A cysteine near the end of a helix marks this site on a DUF4286 family protein from Porphyromonas gingivalis. A glycine-proline turn leads from it into a second helix, and a beta sheet lies alongside. The binder is a nanobody, numbered sequentially along its chain.

Target: MVLYNITWVTEAAVEETLIDYLRSTFIPSVVSDGSMHSPALHRIEKGAQEEGVSLALHFFADQSTDIDEYWCGPGAKHIATLIGKFGNRVMGFATTMRRIEL

Starting nanobody: QVQLVESGGGLVQPGGSLRLSCAASGFTVKSYFLNWYRQVPGQGLEWVTSILKNGYMLYADSVKGRFTVSRDNPKSTVSLQMNSLKPEDTGVYYCMAVKTFNFQDLHWGQGTQVTVSS

Structure prediction before any mutation:
Amino acid sequence: MVLYNITWVTEAAVEETLIDYLRSTFIPSVVSDGSMHSPALHRIEKGAQEEGVSLALHFFADQSTDIDEYWCGPGAKHIATLIGKFGNRVMGFATTMRRIEL
Amino acid sequence: QVQLVESGGGLVQPGGSLRLSCAASGFTVKSYFLNWYRQVPGQGLEWVTSILKNGYMLYADSVKGRFTVSRDNPKSTVSLQMNSLKPEDTGVYYCMAVKTFNFQDLHWGQGTQVTVSS
Repeated sequence: MVLYNITWVTEAAVEETLIDYLRSTFIPSVVSDGSMHSPALHRIEKGAQEEGVSLALHFFADQSTDIDEYWCGPGAKHIATLIGKFGNRVMGFATTMRRIEL
Repeated sequence: QVQLVESGGGLVQPGGSLRLSCAASGFTVKSYFLNWYRQVPGQGLEWVTSILKNGYMLYADSVKGRFTVSRDNPKSTVSLQMNSLKPEDTGVYYCMAVKTFNFQDLHWGQGTQVTVSS
């Protein structure tokens, strides 16, 4: 199983709008494409003096799924649309992870 | 800086053919995932085809067997040969380049209009 994580960073004033967009548009669109499943969204807890909002959005994919094929091909439009809507008020970066059996 | 400029769009009858071209500058085309997308009237952006960095090609089901994507690394161009065109292929066709799944490197062209009219 492969985990694809996008960490979204934004300001507090944008958080509610970003979460609403992720819930209503981004996540359903990605899942509908069929390569990613089991979405989960978490707020990353920050220290008392830290500002801004960080959200972790997870998707899972089967071991055989090529993450680059999806996100650099048919999935790229979902990222581009989000960036176009939020501009520089939202930053994101992605990592892929493979499970290590314990 | 990455720039992409599409050309070759036009009006064509159903069953006809067109060849789109995308001139790339500011990068080596084989170092990027290269895509064609289309904006269909009244609908969202639809993925059409990709060339992976290793040259492997992916096609949307709706265009398989009719469209062929290719790249010419010395000329820094990406082409889309469109055969057996249908009215539903009408739209603005965009070339897009992305280096990794890091979406900070997404680059779009300005698009070229393709109209398939009976």

All structures and outcomes here are computed by a prediction model, with none measured at the bench.

At the start, the binder's N35, Y37 and L45 hydrogen-bond to the target's C72-to-K77 stretch, W47 covers the turn, and CDR3 reaches the sheet. Each variant is compared with the reference, the best design up to that point.

F103->M changes a CDR3 ring that sits among the target's I6, W8, I79, G92 and F93. The variant is less likely to bind, by the model. Methionine reaches I83 and M91 but leaves I6 and F93, and the binder's F101 loses its hydrogen bond to target Y4. A slim chain probably fills this hydrophobic pocket less well.

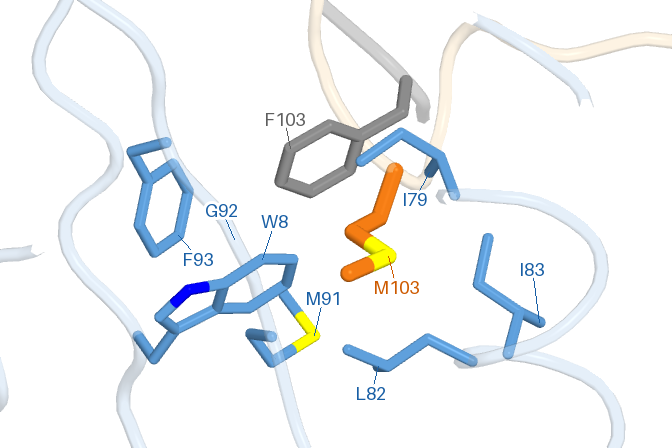
F103->M near target W8, I79 and I83, with the old side chain gray, the new one orange and target residues blue. Dashes in these pictures mark polar contacts in a single prediction; a bond that most other predictions lack is treated as absent in the text.

F103->L alters the same pocket residue, together with Q104->V at a position with no steady target contact. The calculation disfavors the pair. Leucine gains target I83 but misses I6 and F93, valine finds no partner, and the bond to Y4 again disappears. Poorer pocket filling is a plausible cause.

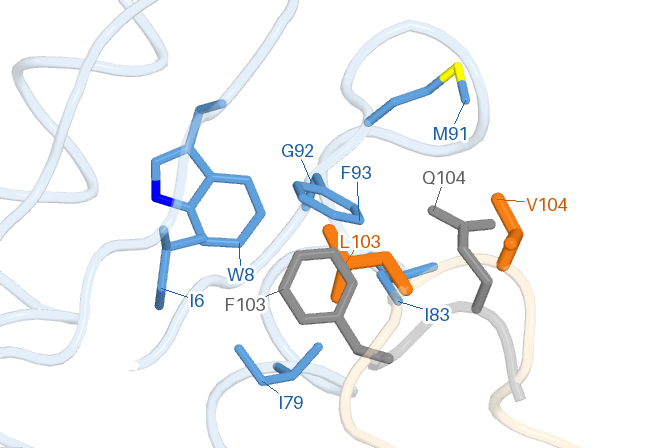
F103->L and Q104->V with target I6, W8, I79 and F93.

L52->V shortens a CDR2 side chain resting against target E69. The calculation is essentially indifferent. Valine only grazes E69, which suggests that this contact contributes little.

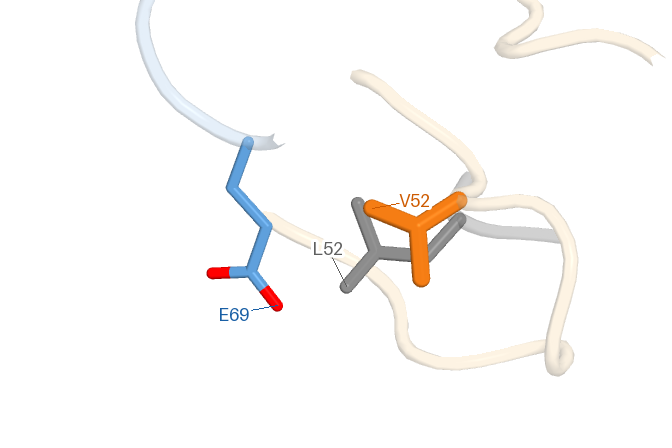
L52->V beside target E69.

F103->K puts a charge where the ring meets target I6, W8 and I79. This variant is much less likely to bind, by the model, which cannot place it with confidence. Burying a charge among nonpolar side chains is probably too costly.

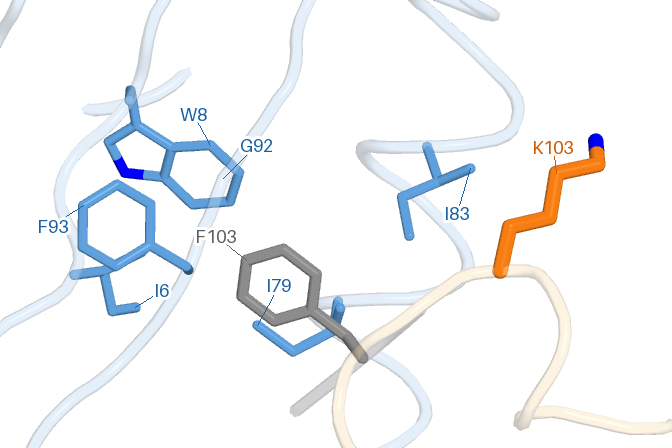
F103->K, laid onto the earlier design's pose, among target I6, W8, I79 and F93.

F33->A removes a CDR1 ring lying against target D68 and C72, while T100->I replaces a CDR3 residue that only brushes C72. The calculation favors this variant, and it becomes the reference. A33 keeps C72. I100 contacts target Y4, I67, D68 and W71, and takes over the backbone hydrogen bond to Y4 from F101. The binder's Y56 now meets E69, and its M96 and V98 meet A76. Isoleucine seems to suit the partly aromatic patch, perhaps with room freed by alanine, but their contributions cannot be separated.

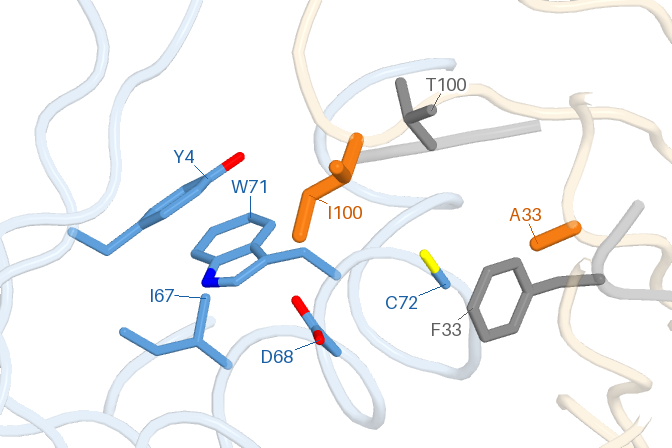
T100->I and F33->A with target Y4, I67, D68, W71 and C72.

F101->T changes a CDR3 residue now held by a backbone hydrogen bond to target A94. The variant is more likely to bind, by the model, and is the new reference. The bond persists, and binder I100 loses touch with I67. These contacts do not explain the gain.

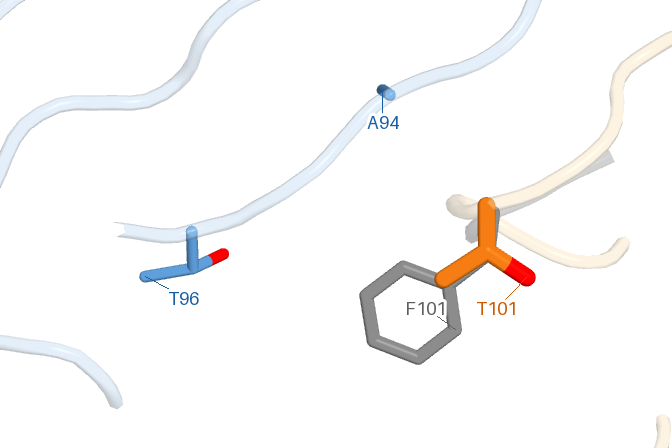
F101->T near target A94 and T96.

N102->G and L106->V trim CDR3 side chains that lie against target F93 and A80, respectively. Together they are strongly disfavored by the calculation. Valine keeps A80, but glycine only skims the strand. The binder's F103 and Q104 also lose contacts they have in this reference, with target I83 and M91, so the loop may be sitting less snugly.

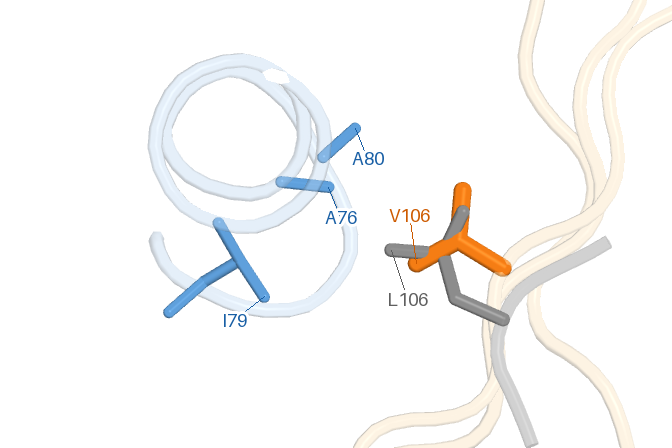
L106->V beside target A76, I79 and A80.

K53->T, at a CDR2 position with no lasting target contact, is paired with N102->G, at the residue touching target F93. By the model, binding is less likely. T53 also stays clear of the target, while G102 gives up F93 and binder F103 leaves I83. The visible losses are in CDR3.

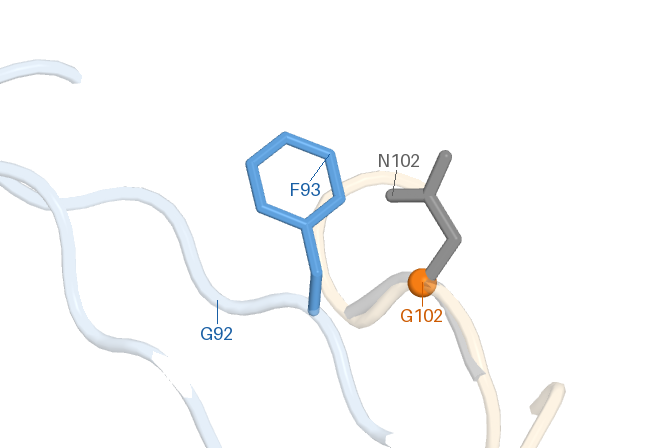
N102->G beside target G92 and F93.

N102->G alone tests the side chain against target F93. The calculation disfavors it. Glycine merely grazes G92, and although binder I100 regains I67, the binder's L52 loses C72 and its M96 and V98 lose A76. Asparagine likely helps both by covering F93 and by restraining a backbone that glycine leaves flexible.

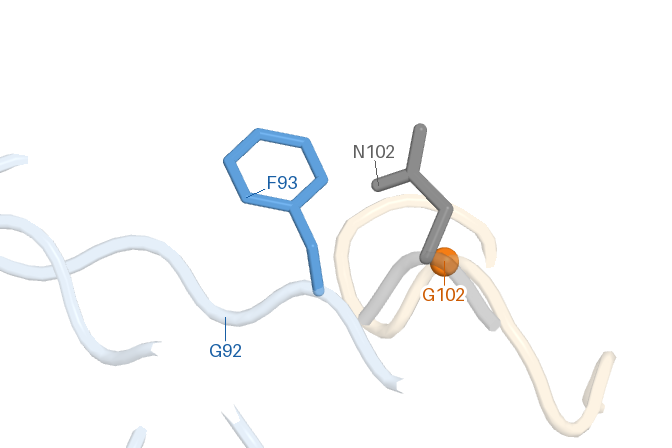
N102->G on its own, with target G92 and F93.

S50->W enlarges a CDR2 residue at the edge of target C72 and G73, L58->A trims one against E69, and Q104->L replaces one against M91. The variant is far less likely to bind, by the model. No reliable pose emerges. Tryptophan may crowd the turn, though any of the three could be responsible.

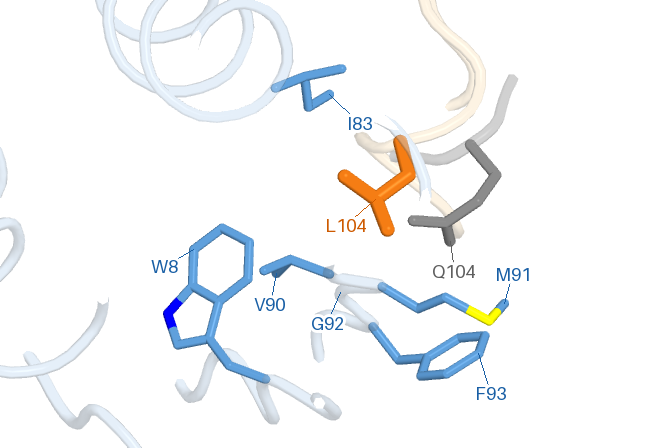
Q104->L with target W8, I83, M91 and F93.

M96->N changes the CDR3 residue touching target A76, and T101->V the one whose backbone pairs with A94. The calculation strongly disfavors the combination. Valine keeps the backbone bond, but asparagine loses A76 and binder F103 loses I83. A shorter, polar side chain is probably a poor partner for alanine's methyl group.

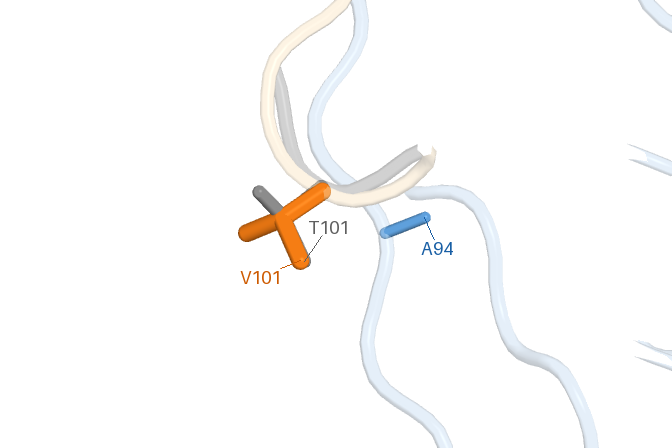
T101->V beside target A94.

A33->V and L106->I alter the binder's contacts with target C72 and A80. Binding becomes much less likely, by the model. Both contacts survive, yet binder V98 loses C72 and A76, and I100 loses D68. Branching close to the backbone at either position may nudge CDR3 away from the helices.

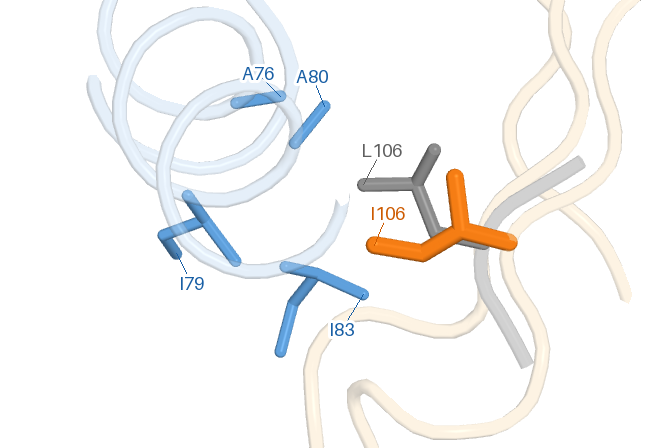
L106->I with target A76, I79, A80 and I83.

Y56->M replaces a CDR2 ring lying against target E69. The variant is about as likely to bind as the reference, by the model. Methionine keeps the contact, so the ring and its hydroxyl appear dispensable.

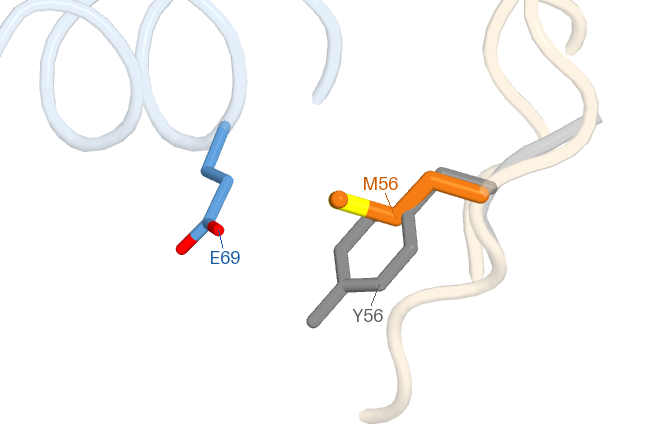
Y56->M beside target E69.

Y56->L puts a branched side chain in place of the same ring at target E69. The calculation again shows no real preference. Leucine hardly reaches the glutamate, another sign that this edge of the site is tolerant.

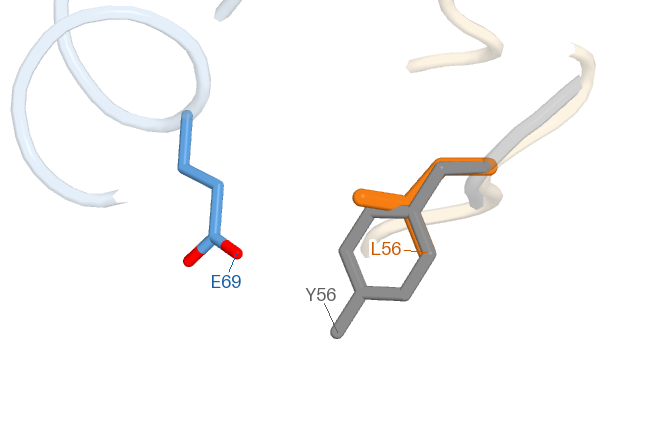
Y56->L beside target E69.

L106->V alone shortens the side chain on target A80. It is disfavored by the calculation. Valine makes only glancing contact with I79 and A80, so with the loop seated as it is here, it seems too short.

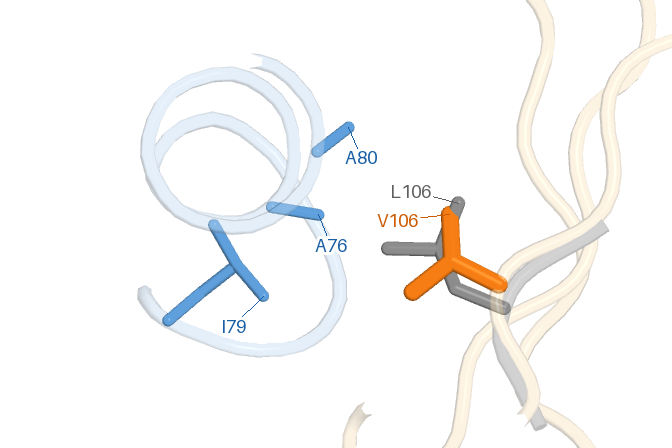
L106->V on its own, with target A76, I79 and A80.

N35->S changes the CDR1 residue hydrogen-bonded to the backbone of target C72, S50->A the one bordering C72 and G73, and I100->L the one against Y4, D68, W71 and C72. The calculation disfavors the set by a wide margin. S35 and A50 keep their predecessors' contacts. L100 still hydrogen-bonds to Y4 but no longer nestles against it, a possible cause that this variant does not isolate.

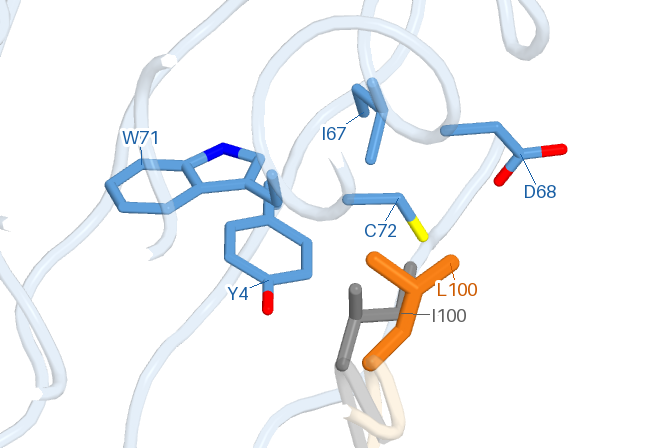
I100->L with target Y4, D68, W71 and C72.

F103->L, Q104->I and L106->V come together in CDR3. In the reference, F103 fills the pocket of target I6, W8, I79 and I83 and pairs with the backbone of G92, while Q104 touches M91 and L106 touches A80. The variant is more likely to bind, by the model, and becomes the reference.

The loop shifts register by one residue. I104 now contacts target I6, I79, G92 and A94 and makes the backbone bond to G92. L103 moves to M91, N102 takes over the A94 bond from T101, and V106 touches A80. Isoleucine, which suits a strand, plausibly supplies the pocket's hydrophobic filling. That could explain why F103->L and L106->V are accepted here, though earlier variants with them, showing no such shift, are disfavored.

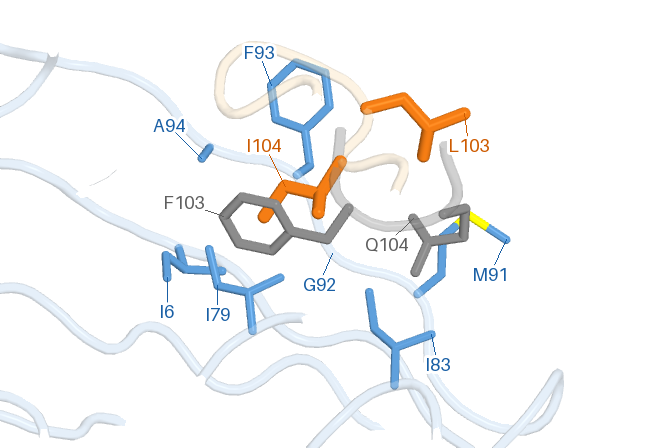
Q104->I and F103->L, with the old binder laid onto the new pose, near target I6, I79, M91 and G92.

M96->L changes the residue on target A76, and I100->L the one against Y4, W71 and C72. The calculation disfavors the pair. L96 adds A80, and binder V106 gains I83. L100 keeps its backbone bond and W71 but trades side-chain contact with Y4 and C72 for I79, while binder I104 loses I6. Both variants with L100 lose the fit against Y4, hinting that isoleucine's shape matters.

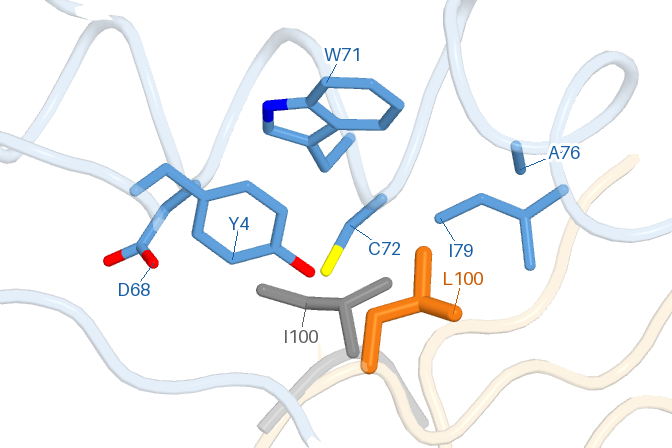
I100->L with target Y4, W71, C72 and I79.

The best design overall carries F33->A, T100->I, F101->T, F103->L, Q104->I and L106->V. It is far more likely to bind than the start, by the model, and its predicted interface is confident.

Final nanobody: QVQLVESGGGLVQPGGSLRLSCAASGFTVKSYALNWYRQVPGQGLEWVTSILKNGYMLYADSVKGRFTVSRDNPKSTVSLQMNSLKPEDTGVYYCMAVKITNLIDVHWGQGTQVTVSS

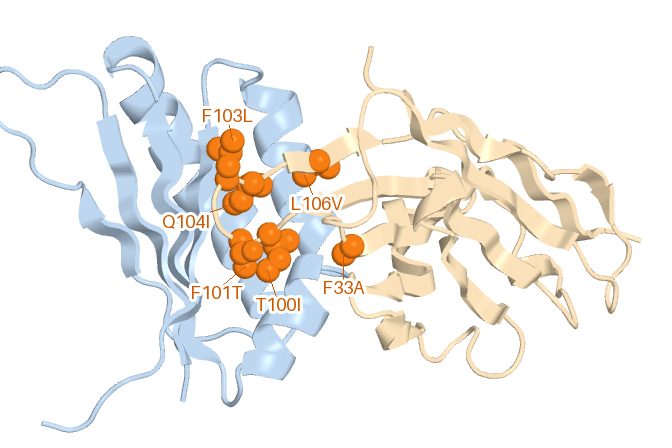
The final complex, with the target pale blue, the binder pale orange and side chains that differ from the start as orange spheres.

The predictions favor a CDR3 that pairs with the target's backbone at G92 and A94 and sets a sizable hydrophobic side chain between I6 and I79. Binder F103 does this in one register, and I104 in the preferred design. They also favor isoleucine at binder position 100 against target Y4 and W71, alongside alanine at 33. Asparagine at 102 covers target F93, and nonpolar residues at 96, 98 and 106 cover A76 and A80. The binder's N35, Y37, L45 and W47 hold the helix end and turn in both the starting and final designs, while positions 52 and 56 tolerate the substitutions tried.

The calculation argues against a charge in the pocket, glycine at 102, and valine at 106 without the accompanying loop changes. Tryptophan at 50, asparagine at 96, valine at 33 and leucine at 100 are also suspect, although each appears only alongside other changes.